# A nanobody against a TerB family tellurite resistance protein

The starting design was a nanobody that sat against a largely helical surface of a bacterial TerB family tellurite resistance protein. Its CDR3 loop reached across several helices, while CDR1 and CDR2 lay along one of them. Every structure and binding verdict here was computed, and none was measured.

Target sequence: MFLNKLSNNEKNAFLELAHYIARSDNDFSDKQKAIIQTYCLEMQINNIDFNQSSFEIKSVLENFKTENSQKIILLELMALVYSDNILHDKERDVLNQIIEIFNFNPALLNVYSEWTKSILAITAQGQALLEL

Starting nanobody: QVQLVESGGGLVQAGGSLRLSCGASGTISEIPRNGWYRQASGKQRELVASIFGDDSLKYADSVKGRFTISRDNAKNTVYLQMNSLKPEDTAVYYCKATTLFFYVEFDYWGQGTQVTVSS

A model of the two together, with the target as the first chain:
């Protein structure tokens, strides 16, 4: 949605984060896999063979230098994990860790969660209207 | 909007082969997921194979090693090569394209093509 606002370095780092969080509950859904393909299309980068053993979250998060970039990735990651309408405990833990590392107000998790629920509901309603 | 048209179905004897084609009206390289589904008479529609934008693949266990999904971006077409066909493969085969808009999946289906495998 907002990923074209990222720099090229930030786009690559975001793709790693997306793989990491989507895989954190051992349930990397077909929907999340398709969402990650859509990220690659929007960012105009190739997908990766994600290597969890080499992933270190603090190092990857250092690539996001501006508050605007940090908020973009947090919002997009929230939407990725809520895509099946369930926020699993491990996914919540990752989002809280990102908020803590960026030194954001913990209340942002709830604000972005409510925005995500609203955009999913409005978009699904729009889909239903097109099908009438 | 994506319009899909299947072709290549028909009657074939067990052990034979068919190649299904799915032509798309949209740009197939911009579609994050394509798939083939089938529905046998009186049964629920089931996934046969999926291909993602990065060419990663998924197959139902019942068709692994016999069926191959592929795509040709230049021809804007998705294929299902079906080898070693069995009577239990008899079904209407549907092509599906899945796009995403604001994290909501939008599914597009073809009209279906009948595959009948005689013993």

Residues are numbered sequentially along each chain, not by an antibody scheme.

## Asp54 to Thr and Tyr103 to Trp

In CDR2, Asp54 hydrogen-bonded to the target's Gln37 and Asn47. In CDR3, Tyr103 nestled among target residues Met1, Ile35, Tyr39, Ala79 and Leu80, hydrogen-bonding to Lys31, Tyr39 and Glu76. Replacing both was predicted to be very harmful. The model could not place the mutant reliably, perhaps because two polar anchors had changed at once.

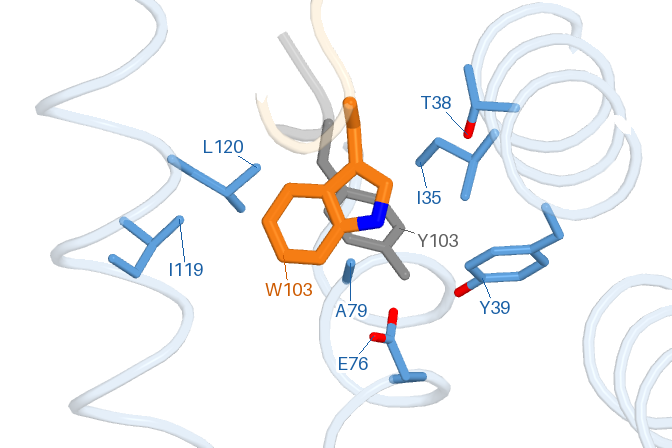
Tyr103 to Trp near target Ile35, Tyr39 and Glu76, with the old side chain gray, the new one orange and target residues blue. Throughout, dashed lines are the polar contacts of just the one model drawn; the text follows the consensus of the predictions, so the two can differ.

## Glu30 to Arg and Phe101 to Asp

The nanobody's Glu30, in CDR1, only grazed target Leu41, as Phe101 in CDR3 grazed target Thr123. This mutant was less likely to bind, by the model. Both new residues stayed peripheral, but neighboring Phe102 and Tyr103 lost contacts, suggesting a disturbed CDR3.

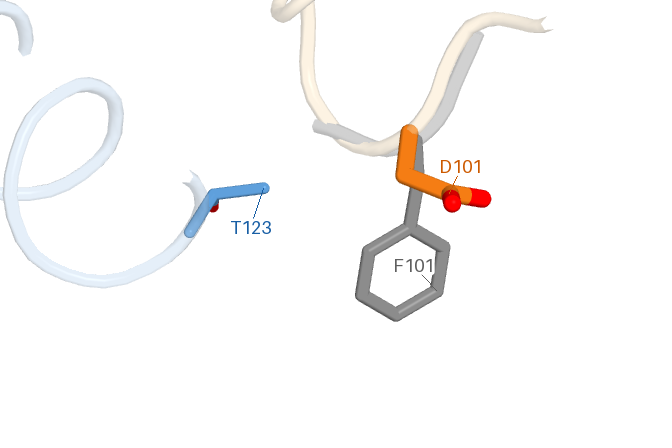
Phe101 to Asp beside target Thr123.

## Phe52 to Asp and Leu100 to Met

Phe52 in CDR2 rested on target Asp30 and Lys33, and Leu100 in CDR3 on target Ala34 and Ile35. The substitutions were predicted to be severely harmful, and no trustworthy pose emerged. Either a new acid near Asp30 or the more flexible methionine could have been responsible.

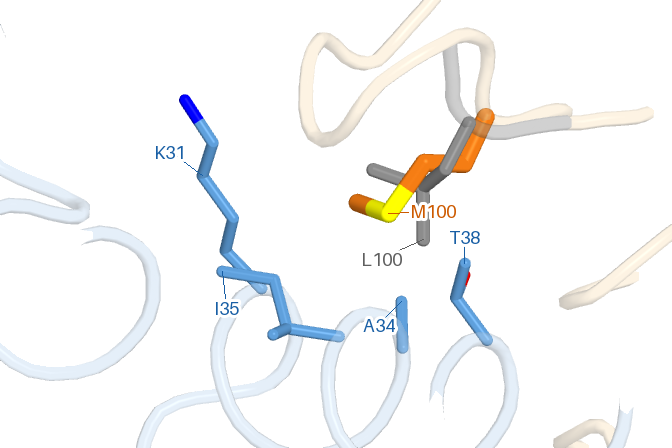
Leu100 to Met near target Ala34, Ile35 and Thr38.

## Gly53 to Ala and Phe102 to Asn

Gly53 in CDR2 scarcely reached target Gln37, while Phe102 lay against target Met1, Ile119 and Thr123. By the model, this mutant was more likely to bind, and it became the working design. Ala53 now leaned on Gln37, and Asn102 kept the old contacts while hydrogen-bonding to Thr123. Either addition might explain the gain.

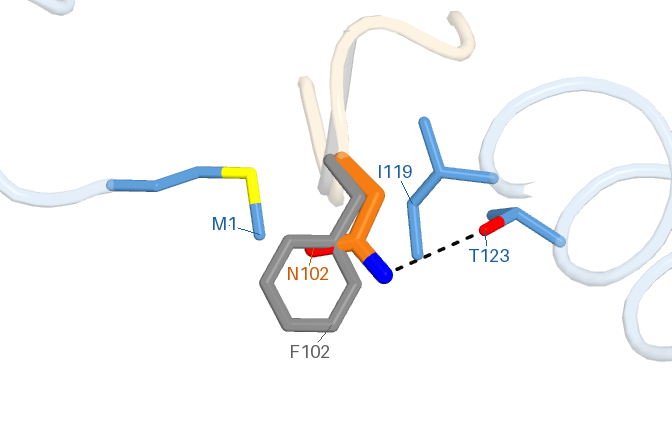
Phe102 to Asn among target Met1, Ile119 and Thr123.

## Phe52 to Tyr

In the working design, Phe52 touched target Lys33, Ala34 and Gln37. Adding a hydroxyl was predicted to be helpful, and Tyr52 was carried forward. The ring stayed on Lys33 and Gln37, and the nanobody's Arg33 gained a hydrogen bond to the backbone of target Asp30. Tyrosine may suit this polar surface better.

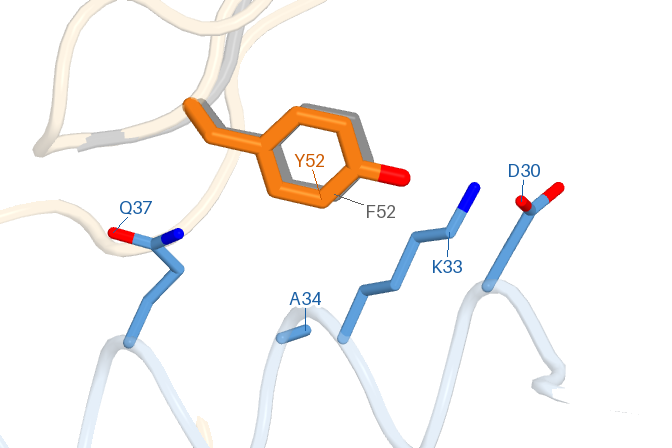
Phe52 to Tyr near target Asp30, Lys33 and Gln37.

## Asn102 to Phe and Tyr103 to Val

Asn102 held its hydrogen bond to target Thr123, and Tyr103 its network around target Tyr39 and Glu76. The model judged the mutant far less likely to bind. Val103 touched target Ile35, Ala79 and Ser83 but made no hydrogen bonds, and Phe102 shifted toward target Trp115. Since the starting design had accommodated Phe102, losing the tyrosine was probably the larger cost.

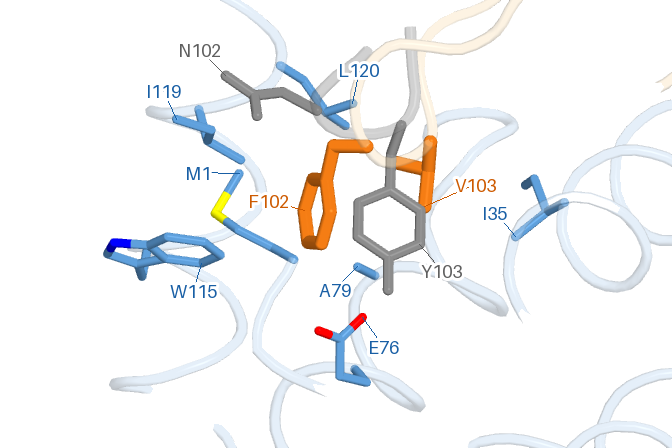
Tyr103 to Val and Asn102 to Phe near target Ile35, Glu76 and Trp115.

## Tyr52 to Phe and Val104 to Tyr

Tyr52 lay on target Lys33 and Gln37, and Val104 in CDR3 on target Leu120 and Thr123. Together the substitutions were predicted to be harmful. Tyr104 also reached target Ala124, but Leu100 and Phe101 lost contacts, and the nanobody's Arg33 traded its hydrogen bond to target Asp30's backbone for a salt bridge. Undoing the earlier gain at 52 may have been explanation enough.

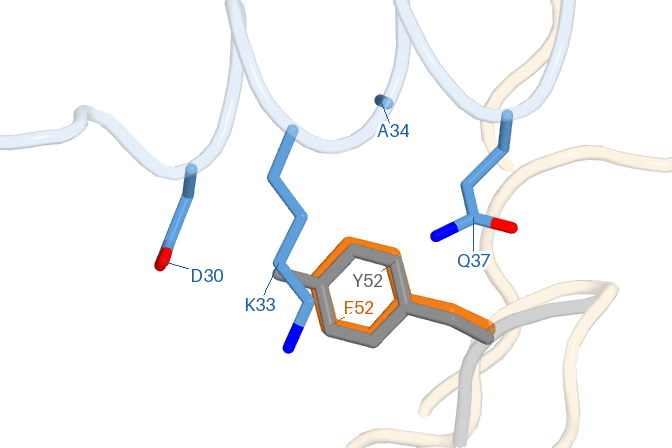
Tyr52 to Phe near target Lys33, Ala34 and Gln37.

## Asp54 to Ala and Phe106 to Leu

Asp54 bridged target Gln37 and Asn47, while Phe106 in CDR3 covered target Thr123 and Gln127. The mutant came out much less likely to bind in the model. Ala54 made no lasting contact, and Leu106 kept only Gln127. The missing hydrogen bonds were a plausible cause, though the smaller leucine may have contributed.

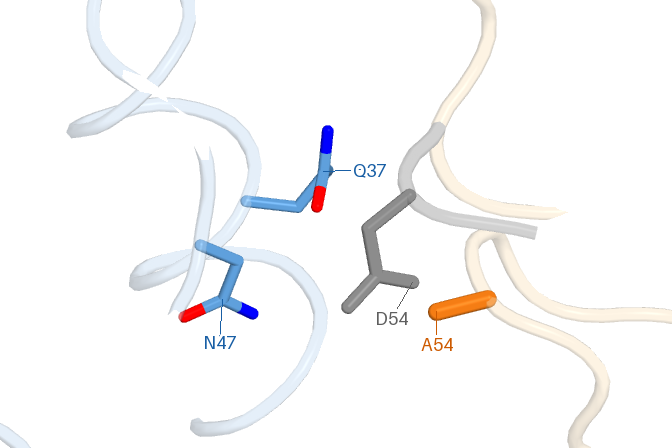
Asp54 to Ala near target Gln37 and Asn47.

## Pro32 to Leu

Pro32 in CDR1 sat against target Ala34. This single substitution was predicted to be very harmful. Leucine still touched Ala34, but the nanobody's Arg33 lost its hydrogen bond and Tyr52 slid off target Lys33 and Gln37. Proline's compact, rigid ring may have held those neighbors in position.

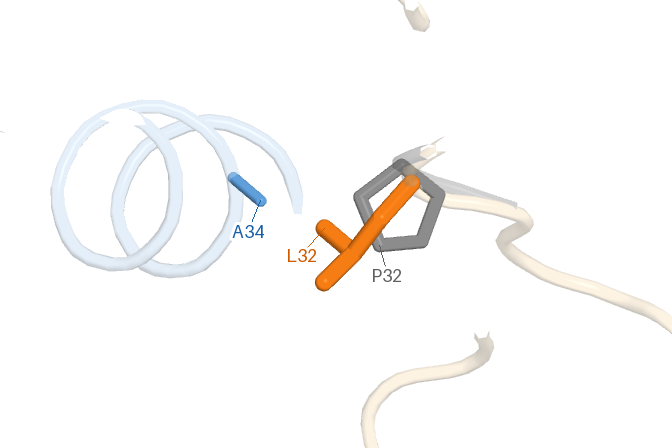
Pro32 to Leu beside target Ala34, with the old binder laid onto the new pose.

## Tyr52 to Pro and Val104 to Thr

Tyr52 again began on target Lys33 and Gln37, and Val104 on target Leu120 and Thr123. The pair was predicted to be harmless, with no real gain, so the working design stayed. Pro52 hardly met the target, and Thr104 kept only Thr123. New contacts from CDR1 to target Gln37 and Leu41 may have offset these and other losses.

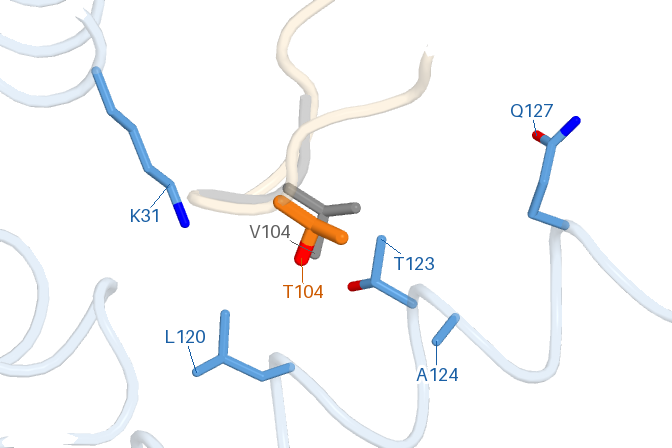
Val104 to Thr near target Leu120 and Thr123.

## Ser29 to Gly

Ser29 in CDR1 merely brushed target Leu41. With glycine there, the model found binding far less likely. Gly29 had no stable contact, and Asp54, Asn102 and Tyr103 all lost interactions. So faint an original contact cannot explain this, but glycine may have loosened the loop.

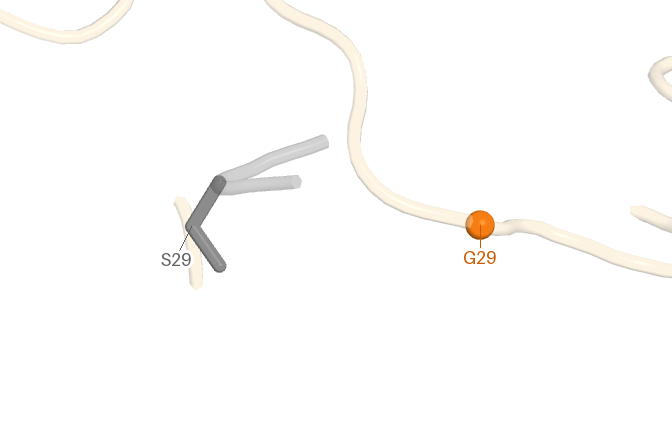
Ser29 to Gly, with the old binder laid onto the new pose and no target residue close enough to draw.

## Leu100 to Ile

Leu100 rested on target Ala34, Ile35 and Thr38. Its isomer was predicted to be helpful, and Ile100 joined the working design. It touched the same residues, so the contacts offered no explanation. Branching nearer the backbone may have given a snugger fit or a steadier loop.

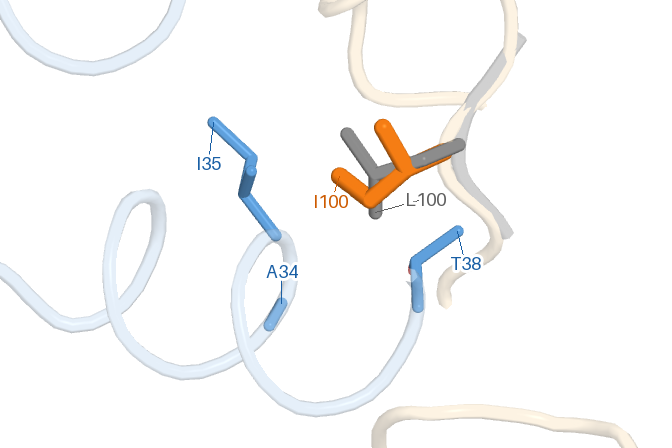
Leu100 to Ile against target Ala34, Ile35 and Thr38.

## Asp54 to Glu

Asp54 still hydrogen-bonded to target Gln37 and Asn47. Lengthening it by one carbon was predicted to be highly harmful. Glu54 kept the charge but found no steady partner, suggesting that the site depended on aspartate's exact reach.

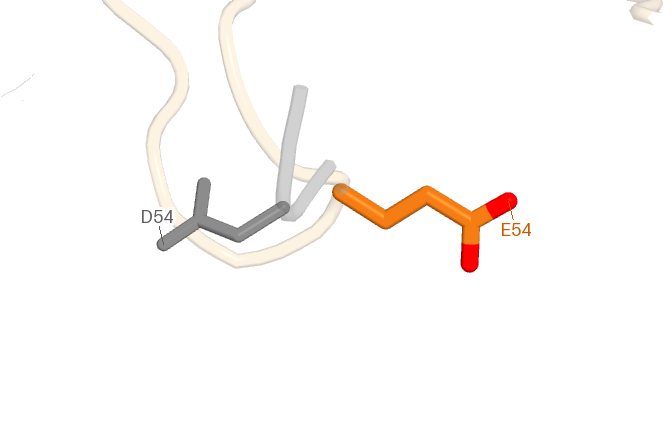
Asp54 to Glu, with the old binder laid onto the new pose and no target residue close enough to draw.

## Lys58 to Asp

Lys58 in CDR2 formed a salt bridge with target Asp30. Reversing the charge left the mutant about as likely to bind, by the model, and Lys58 was retained. Asp58 sat near a like charge, and Tyr52 lost a hydrogen bond it had by then formed with Asp30. Perhaps water screened these charges enough that they mattered little.

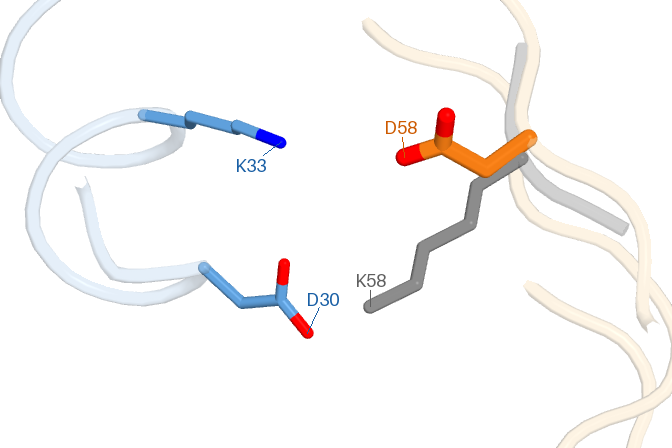
Lys58 to Asp near target Asp30 and Lys33.

## Arg33 to His

The nanobody's Arg33, in CDR1, lay against target Asp30 and hydrogen-bonded to its backbone. The model rated the histidine mutant less likely to bind. His33 made no persistent contact, probably being too short, and Tyr52's hydrogen bond to Asp30 also disappeared.

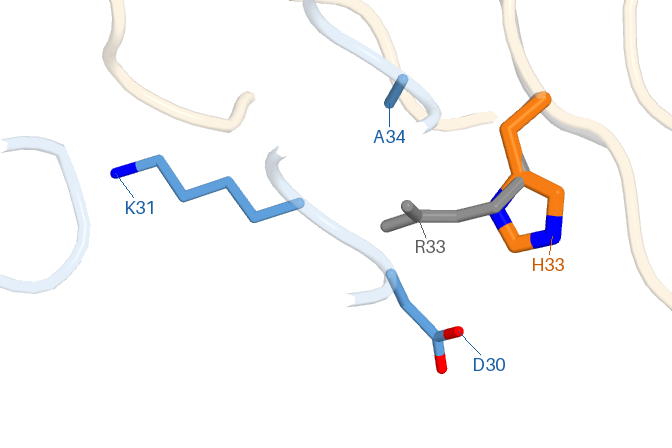
Arg33 to His near target Asp30, Lys31 and Ala34.

## Asp54 to His

Here Asp54, with its bonds to target Gln37 and Asn47, gave way to a ring. The substitution was predicted to be strongly harmful. His54 touched Asn47 without hydrogen-bonding, and Tyr52 lost Gln37. As with glutamate, the likely trouble was a side chain unable to reproduce aspartate's geometry.

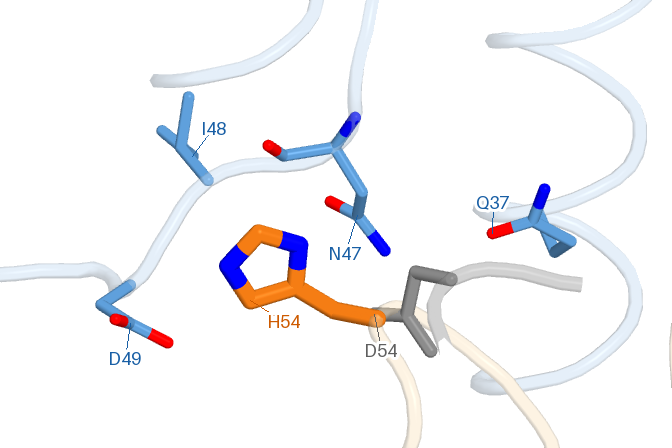
Asp54 to His near target Gln37 and Asn47.

## What the target wants

The best design carried Phe52 to Tyr, Gly53 to Ala, Leu100 to Ile and Phe102 to Asn. By the model, it was far more likely to bind than the starting nanobody, and its interface was predicted with confidence.

Final nanobody: QVQLVESGGGLVQAGGSLRLSCGASGTISEIPRNGWYRQASGKQRELVASIYADDSLKYADSVKGRFTISRDNAKNTVYLQMNSLKPEDTAVYYCKATTIFNYVEFDYWGQGTQVTVSS

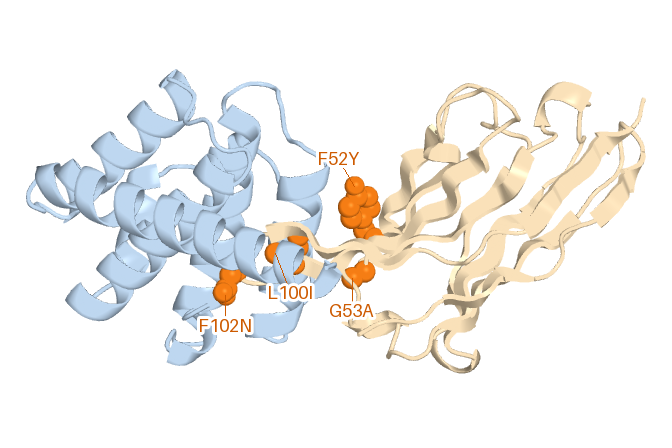
The whole final complex, with the target pale blue, the binder pale orange and side chains that differ from the start as orange spheres.

The predictions favored two anchors: a short aspartate at 54 for the target's Gln37 and Asn47, and a tyrosine at 103 to pack among its helices and hydrogen-bond to Tyr39 and Glu76. The case for Tyr103 was less direct, since it never changed alone.

Around those anchors, they favored branched, hydrophobic Ile100 on target Ala34, Ile35 and Thr38, a long Arg33 reaching target Asp30, and tyrosine over phenylalanine at 52. Small Ala53 and polar Asn102 were favored as a pair, while the charge at 58 mattered little. They argued against replacing Asp54, even with glutamate, and against leucine at 32 or glycine at 29, where CDR1's shape appeared to matter more than its direct contacts.